# Tuning a minibinder against thiamine pyrophosphokinase

The starting design is a 64-residue minibinder that rests a helix and a three-stranded sheet against thiamine pyrophosphokinase from Sphingobacteriaceae. Every structure and binding outcome described here comes from computational prediction, and none has been measured.

Target sequence, possibly one domain of the enzyme: MSSHHIVREKQEPALLILNLDGFDAENLGQLLEWSPVIIVPLSLYEKLWSMGIKVDVILVPYGEAPIQLQEHATMFNAQTNVLDAAFAYLIKEAFPAVNVIAAEFNPISYRAIAKQLDLVVFAQGWKNFAVKSGFQKWKAAGERVRIHEPTKISNLKLSGLKALGADEFLTANDGFFSLSFDDDLVFISEEL

Starting binder: VRIRPARLRRIARRAAREEKGHRTSDFNFSVVRELPDEDGRLRRVRIYIQRHNGNFDFDYQVLD

Predicted structure:
């Protein structure tokens, strides 16, 4: 192994837990099964500990005093807000991907980081993620898909989707749906 | 024809671990298994196992 090509042994995405209220336990179990590095804000640490979930990184909000601690968790201080601290940690540690459990998905908060690493955000019963042109995925017919701001996407071409509204679609058949477009990346969502 | 979701999830997770292990790369592959439907009748089922951006996902198609 060449020293200038140090391969990180982090084969699984980090799991950033910003919220667990209303998040389905089956979906949480699937994310945990891959043994991810688990990153949480300080405010959620005790809840996760009570659930028997080992936390690897604790994000300490700006201006808060460090606590005494868990000897096996890294504390990472936010310079602004917790979400930006999470992104700074992920970049610093060269994570290739992150799964986020959040109360809501605001594309503006995630667009810059989605250009730097693979991102999936689970919020409000939806799985939200960035795709590049040529993305395709197999799904059974009748599954709900959203495309964020489709009228703002240059040269958007769809296959395997039927429109339900301005930004909502159903998968048309048991088969692949696909997107092509000229933009660098596009956010789409799938209902959980 | 419906296949019980919990059984599908177990099979899909096992297949993903055996095929891909703990990888960050995206993948898309399928396996064929015999599974009982809700009435207990064995069906040939193609299970599509997909990972995008580190997120594991699956779906299926009854072949017969």
């Amino acid at each position: 192994m060449s020293s200038h090509h140090i391969v990180r042994e982090k084969q699984e995405p980090a799991l950033l837990i910003l919220n667990l209220d209303g998040f389905d336990a089956e979906n949480l179990g699937q994310l945990l099964e891959w043994s991810p590095v688990i990153i949480v804000p300080l405010s959620l640490y005790e809840k996760l500990w009570s659930m028997g979930i080992k936390v690897d990184v604790i994000l300490v909000p700006y201006g808060e005093a460090p606590i005494q601690l868990q000897e096996h968790a890294t504390m990472f201080n936010a310079q602004t807000n917790v979400l930006d601290a999470a992104f700074a940690y992920l970049i610093k540690e060269a994570f290739p991907a992150v799964n986020v459990i959040a109360a809501e998905f605001n594309p503006i908060s995630y667009r810059a980081i989605a250009k730097q690493l693979d991102l999936v955000v689970f919020a409000q019963g939806w799985k939200n993620f960035a795709v590049k042109s040529g993305f395709q995925k197999w799904k059974a017919a009748g599954e709900r898909v959203r495309i964020h701001e489709p009228t703002k996407i240059s040269n958007l071409k769809l296959s395997g989707l039927k429109a339900l509204g301005a930004d909502e679609f159903l998968t048309a058949n048991d088969g692949f749906f696909s997107l092509s477009f000229d933009d660098d990346l596009v956010f789409i969502s799938e209902e959980l | 024809v419906r296949i019980r979701p919990a059984r599908l999830r177990r099979i899909a997770r096992r297949a993903a671990r055996e095929e891909k292990g703990h990888r960050t790369s995206d993948f898309n592959f399928s396996v064929v298994r015999e599974l009982p439907d809700e009435d207990g009748r064995l069906r040939r089922v193609r299970i599509y196992i997909q990972r995008h951006n580190g997120n594991f996902d699956f779906d299926y198609q009854v072949l017969d």

On the binder's helix, Arg9 and Arg13 form salt bridges with target Glu26 and Glu33, while Arg17 leans on target Trp34. The binder's second and third strands form a hairpin, with His52 near the turn against target Phe129 and Phe135, and Asp57 paired with target Lys127 and Lys137. Farther from the turn, binder Tyr48, Gln50, Asp59 and Gln61 gather around target Trp138.

Each variant is made from, and compared with, the best design so far, called the parent.

## The helix and the hairpin

Together, the p.Arg9Lys and p.Arg51Pro substitutions reduce predicted affinity for the target. In the parent, binder Arg9 pairs with target Glu26, while binder Arg51, in the second strand, only grazes target Gln11 and Pro13. The variant cannot be placed reliably on the target, so its contacts are unknown. Lysine keeps the positive charge, whereas proline removes a backbone hydrogen-bond donor and often disrupts strands. That makes proline the likelier culprit, although the pair cannot be separated here. Neither mutation is kept.

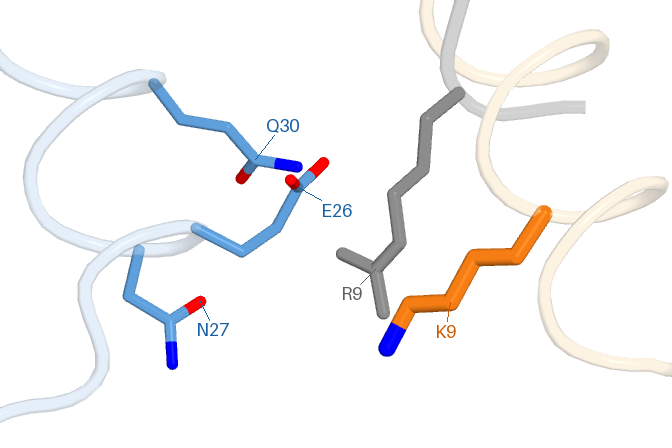
The p.Arg9Lys mutation, overlaid on the parent's pose, with the old side chain in gray, the new one in orange and target Glu26, Asn27 and Gln30 in blue. Only one of the repeated predictions is pictured each time, with dashes for its possible hydrogen bonds; the text goes by what most predictions agree on, which may be fewer bonds.

In the mutant carrying p.Gln50His and p.Asn55Gly, predicted target binding is preserved. Binder Gln50 lies against target Lys137 and Trp138 and hydrogen-bonds to the latter's backbone; histidine instead rests on target Phe135 and Lys137. Across the hairpin, glycine gives up the contact of binder Asn55 with target Val120 and its hydrogen bond to target Lys127. The binder shifts, and its Asn28 and Asn53 find new hydrogen bonds to the target's Gln136 backbone and Asp118, respectively. Gains may simply offset losses, and the parent stays.

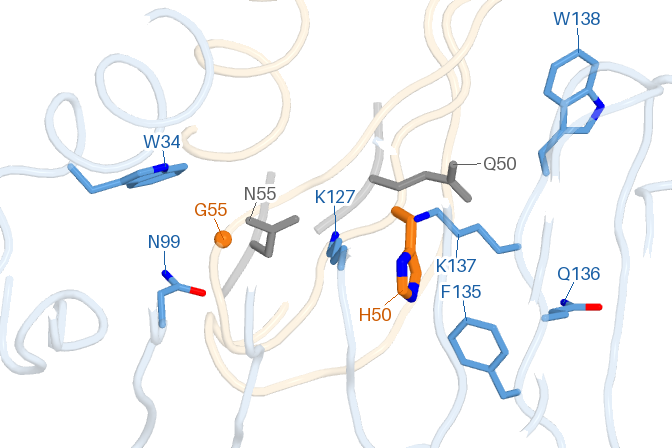
The p.Gln50His and p.Asn55Gly mutations, with target residues including Lys127, Phe135, Lys137 and Trp138.

The p.Arg13Lys variant brings no gain and no loss in modelled binding. On the binder's helix, arginine forms a salt bridge with target Glu33. Lysine hydrogen-bonds to that residue's backbone instead and lies against target Trp34. This spot seems to accept either long, positive side chain, and the parent keeps its arginine.

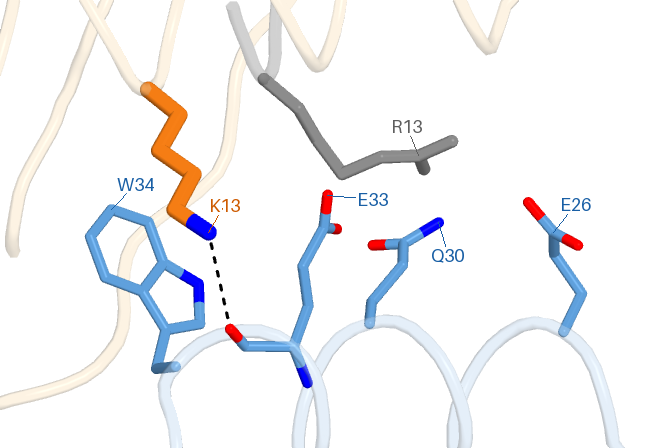
The p.Arg13Lys mutation beside target Glu26, Gln30, Glu33 and Trp34.

## The loop after the helix

The change is p.His22Asp, and the binder's predicted hold on the target is neither tighter nor looser. Binder His22 only brushes target Gln11, while aspartate settles against it. That closer contact with an uncharged loop residue apparently adds little, and the mutation is not carried forward.

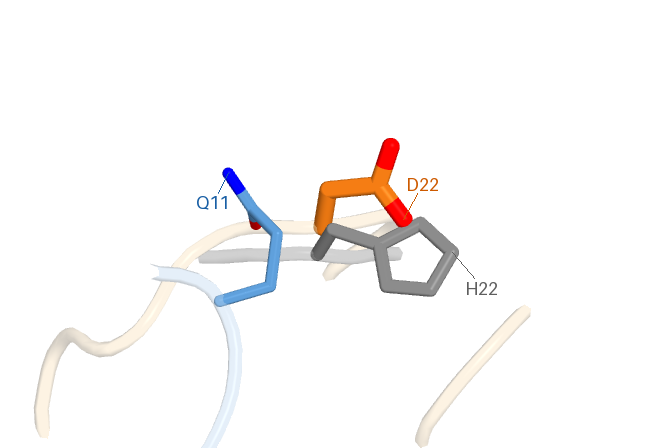
The p.His22Asp mutation near target Gln11, with the parent overlaid on the variant's pose.

## Charged and aromatic residues of the hairpin

Predicted binding with p.Asp57Asn worsens. Binder Asp57, in the third strand, forms salt bridges with target Lys127 and Lys137, but also sits near the negative charge of target Glu190. Asparagine has almost the same shape without the charge, and the variant has no dependable binding pose. The inference is that attraction to the lysines outweighs any repulsion from the glutamate. The aspartate stays.

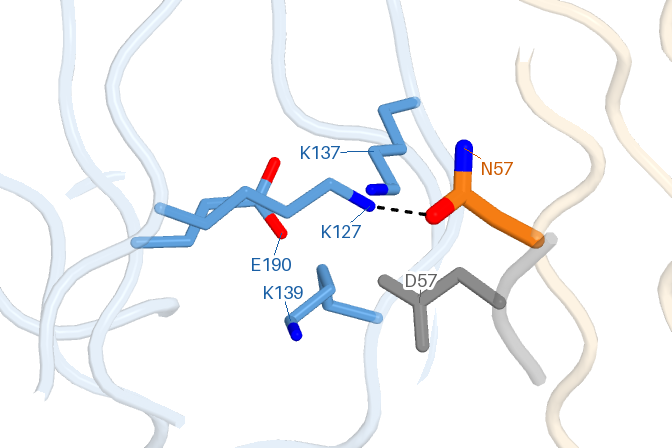
The p.Asp57Asn mutation among target Lys127, Lys137, Lys139 and Glu190.

What happens to computed binding with p.His52Asn and p.Asp57His is that it goes down. The first mutation removes the ring that lies against target Phe129 and Phe135, and the second removes the negative charge facing the target's lysines. The modelled placement is too uncertain to show new contacts. Losing the charge could be enough, given p.Asp57Asn, so this says little about binder His52 alone. Both mutations are dropped.

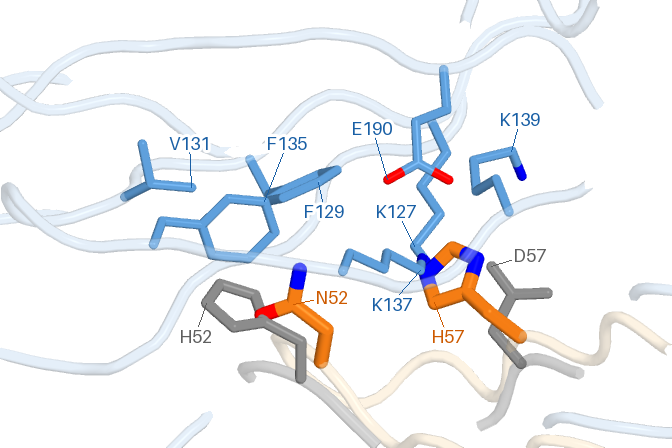
The p.His52Asn and p.Asp57His mutations, overlaid on the parent's pose, with target residues including Lys127, Phe129, Phe135 and Lys137.

The p.Arg51Glu and p.Tyr60Glu substitutions together lower the expected affinity. Both binder residues are peripheral in the parent: Arg51 skims target Gln11 and Pro13, and Tyr60 hardly reaches target Trp138. Yet the variant finds no convincing pose, which such faint contacts do not explain. The added negative charge might unsettle the binder's sheet or repel acidic parts of the target. The parent is unchanged.

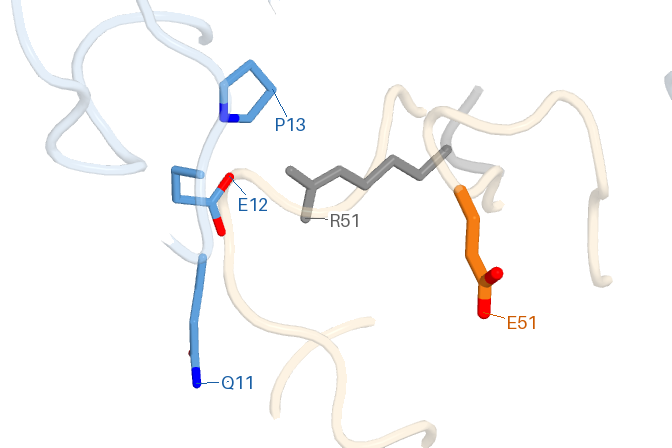
The p.Arg51Glu mutation, overlaid on the parent's pose, near target Gln11, Glu12 and Pro13.

## Along the target's Trp138 strand

In the p.Asn28Gln mutant, predicted target binding is enhanced. Binder Asn28, in the first strand, rests on target Phe176. Glutamine is one methylene longer and makes only light contact with target Gln136, Lys137, Trp138 and Phe176. Nearby, binder Tyr48 gains a hydrogen bond to target Trp138, while binder Gln50 stops packing against that tryptophan. The benefit may therefore be indirect, arising from how the sheet sits. This variant becomes the parent.

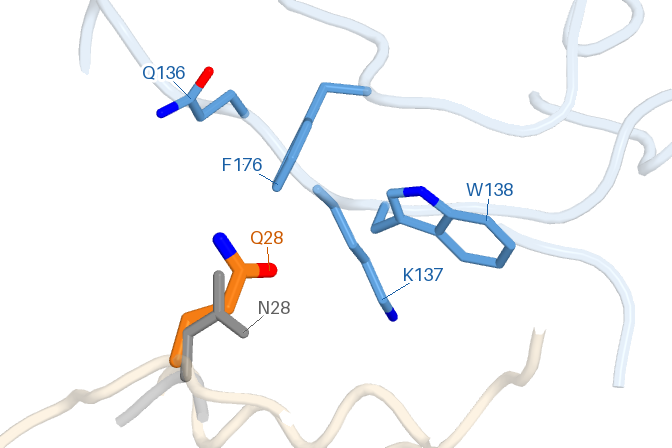
The p.Asn28Gln mutation with target Gln136, Lys137, Trp138 and Phe176.

The p.Tyr48His variant is a keeper, predicted to bind the target better. Binder Tyr48, in the second strand, both packs against target Trp138 and hydrogen-bonds to it. Histidine retains only the packing, so the contacts do not account for the gain. A smaller ring may fit more comfortably here. The new parent carries both Gln28 and His48.

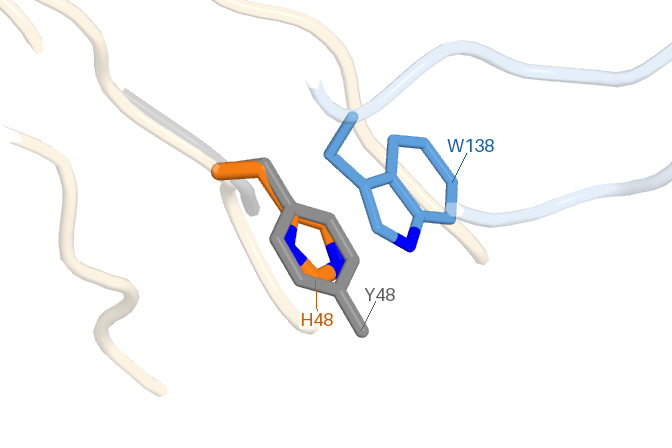
The p.Tyr48His mutation next to target Trp138.

The changes are p.Lys20Arg and p.Asp59Asn, and the binder's modelled hold on the target is tighter. At the end of the binder's helix, arginine keeps the salt bridge that lysine makes with target Glu12. In the third strand, asparagine stays against target Trp138, but the hydrogen bond moves from the backbone of target Ala140 to that of Trp138. It also removes a negative charge near target Glu143, plausibly easing repulsion.

Elsewhere, the backbone of binder Gly21 gains a hydrogen bond to target Gln11, binder Gln50 meets target Phe135, and binder Phe58 meets target Trp34. Neither mutation can claim the credit alone, and both pass into the parent.

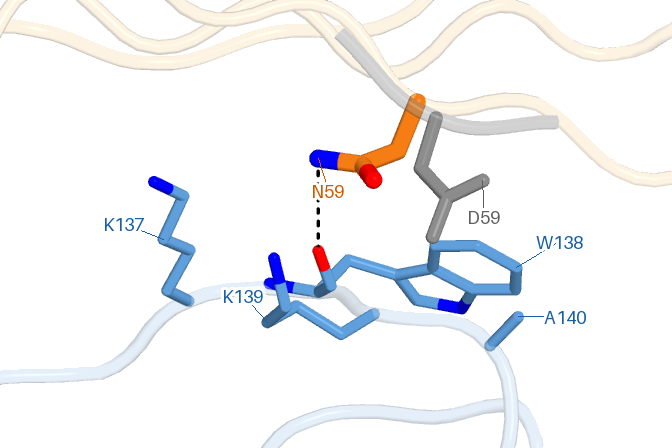
The p.Asp59Asn mutation alongside target Lys137, Trp138, Lys139 and Ala140.

## The helix arginines and the end of the third strand

Predicted binding with p.Arg9Leu and p.Asn59Thr worsens sharply. In this parent, binder Arg9 bridges target Glu26 and Glu33 and lies against target Gln30. Leucine cannot pair with acids and scarcely reaches the surface. Threonine at binder position 59 still touches target Trp138 but loses the hydrogen bond to its backbone. Binder Gln50 also loses its contacts with target Phe135 and the Gln136 backbone, and some new packing elsewhere does not appear to compensate. Either mutation could be responsible, and neither is kept.

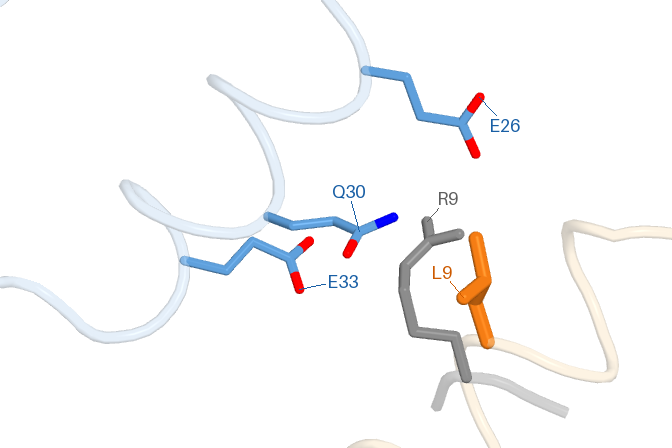
The p.Arg9Leu mutation facing target Glu26, Gln30 and Glu33.

What happens to expected binding with p.Gln61Arg is that it falls a long way. Binder Gln61 rests on target Trp138, and arginine trades that contact for a salt bridge with target Asp174. Meanwhile, binder Gly21 loses its hydrogen bond to target Gln11, and binder Gln50 lets go of target Phe135 and the Gln136 backbone. A new salt bridge seems a poor bargain when it disturbs the wider interface. The parent keeps its glutamine.

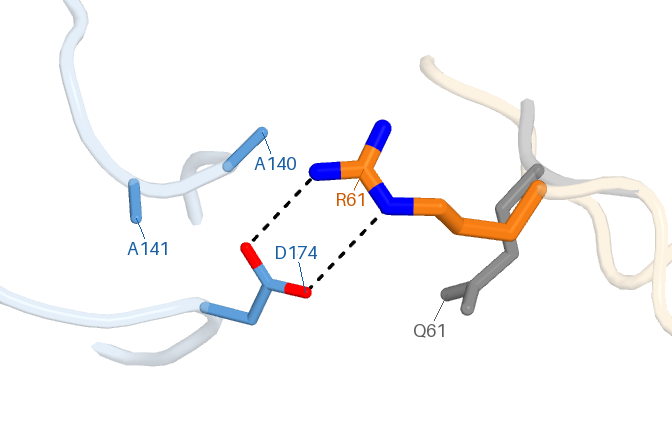
The p.Gln61Arg mutation near target Ala140, Ala141 and Asp174, with the parent overlaid on the variant's pose.

The p.Arg20Glu and p.Gln61Arg substitutions greatly reduce predicted affinity. Reversing the charge at binder position 20 breaks the salt bridge with target Glu12 and leaves only a glancing contact with target Lys10. Binder Arg61 again pairs with target Asp174 in place of the Trp138 contact. Although some contacts form elsewhere, binder Arg13 loses its salt bridge, and binder Gly21 and Gln50 part from target Gln11 and Phe135. Because p.Gln61Arg is already very costly alone, the glutamate's share is unclear. The variant is set aside.

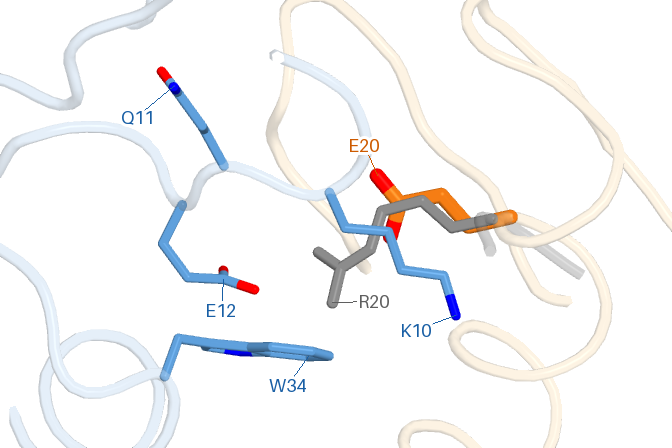
The p.Arg20Glu mutation with target Lys10, Gln11, Glu12 and Trp34.

In the mutant with p.Tyr60Phe and p.Gln61His, computed target binding is greatly diminished. Binder Tyr60 only grazes target Trp138, while binder Gln61 sits against it. No trustworthy pose emerges for the variant. Since phenylalanine removes just a hydroxyl group and position 61 has already proved sensitive, suspicion falls on the histidine, though neither is tested alone. The parent stands.

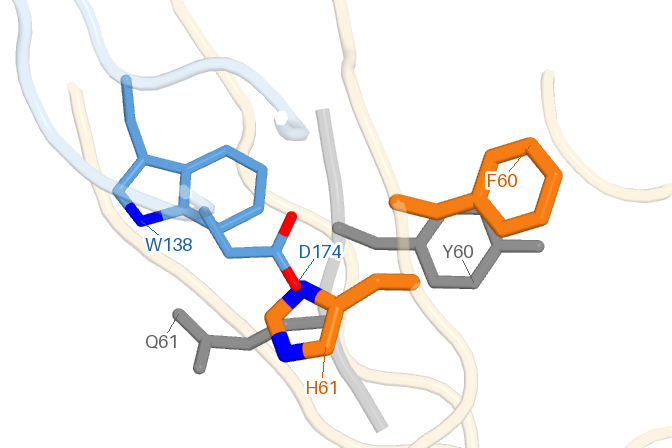
The p.Gln61His and p.Tyr60Phe mutations near target Trp138 and Asp174.

The p.Arg20Ile variant is one to drop, predicted to bind the target far worse. Binder Arg20 pairs with target Glu12, whereas the shorter, uncharged isoleucine makes no consistent contact. The links from binder Gly21 to target Gln11 and from binder Gln50 to target Phe135 disappear too. This single mutation suggests that a long, positive side chain anchors the end of the helix, which also fits the lysine and glutamate seen here.

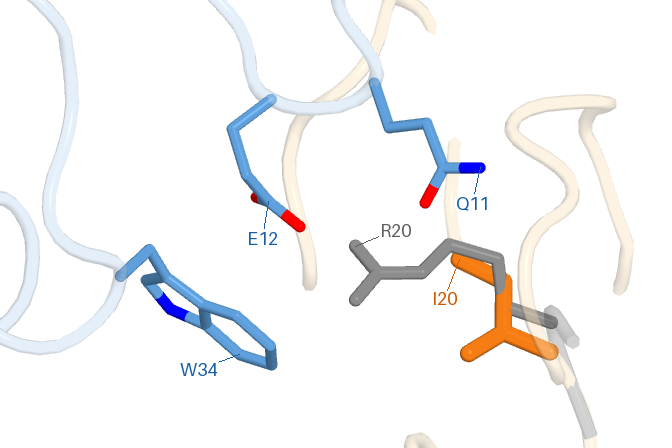
The p.Arg20Ile mutation beside target Gln11, Glu12 and Trp34.

## What this target wants from a binder

The best design combines p.Lys20Arg, p.Asn28Gln, p.Tyr48His and p.Asp59Asn. It is predicted to bind far better than the starting design, and its interface is modelled with confidence.

Its sequence: VRIRPARLRRIARRAAREERGHRTSDFQFSVVRELPDEDGRLRRVRIHIQRHNGNFDFNYQVLD

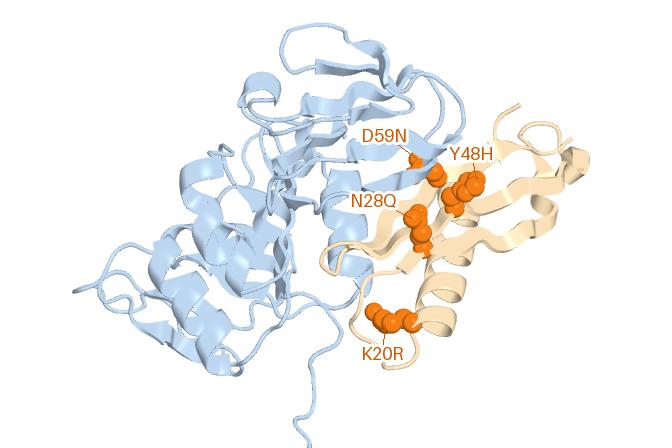
The whole final complex, with the target in pale blue, the binder in pale orange and the side chains that differ from the start as orange spheres.

Along the binder's helix, the predictions favor long, positive side chains: Arg9 and Arg13 facing target Glu26 and Glu33, and Arg20 facing target Glu12. The evidence is most direct at position 20, while lysine serves about equally at 13. Binder Arg13, Arg17, Phe56 and Phe58 also cover target Trp34.

On the sheet, the preferred charge depends on the neighbors. The predictions favor aspartate at binder position 57, beside target Lys127 and Lys137. At position 59, where aspartate sits near target Glu143, they lean toward neutral asparagine, although its gain comes jointly with Arg20. They also favor binder His48 and Gln61 against target Trp138, and glutamine at binder position 28. In the best design, binder Gln28 and Gln50 hydrogen-bond to the target's Gln136 backbone, and binder His52 fills the patch formed by target Phe129, Val131 and Phe135.

The predictions argue against removing the charge at binder position 20 or 57, and against trading Gln61's packing for an arginine salt bridge. With less certainty, because the mutations come in pairs, they also disfavor proline at 51, glutamates at 51 and 60, leucine at 9 with threonine at 59, and phenylalanine at 60 with histidine at 61.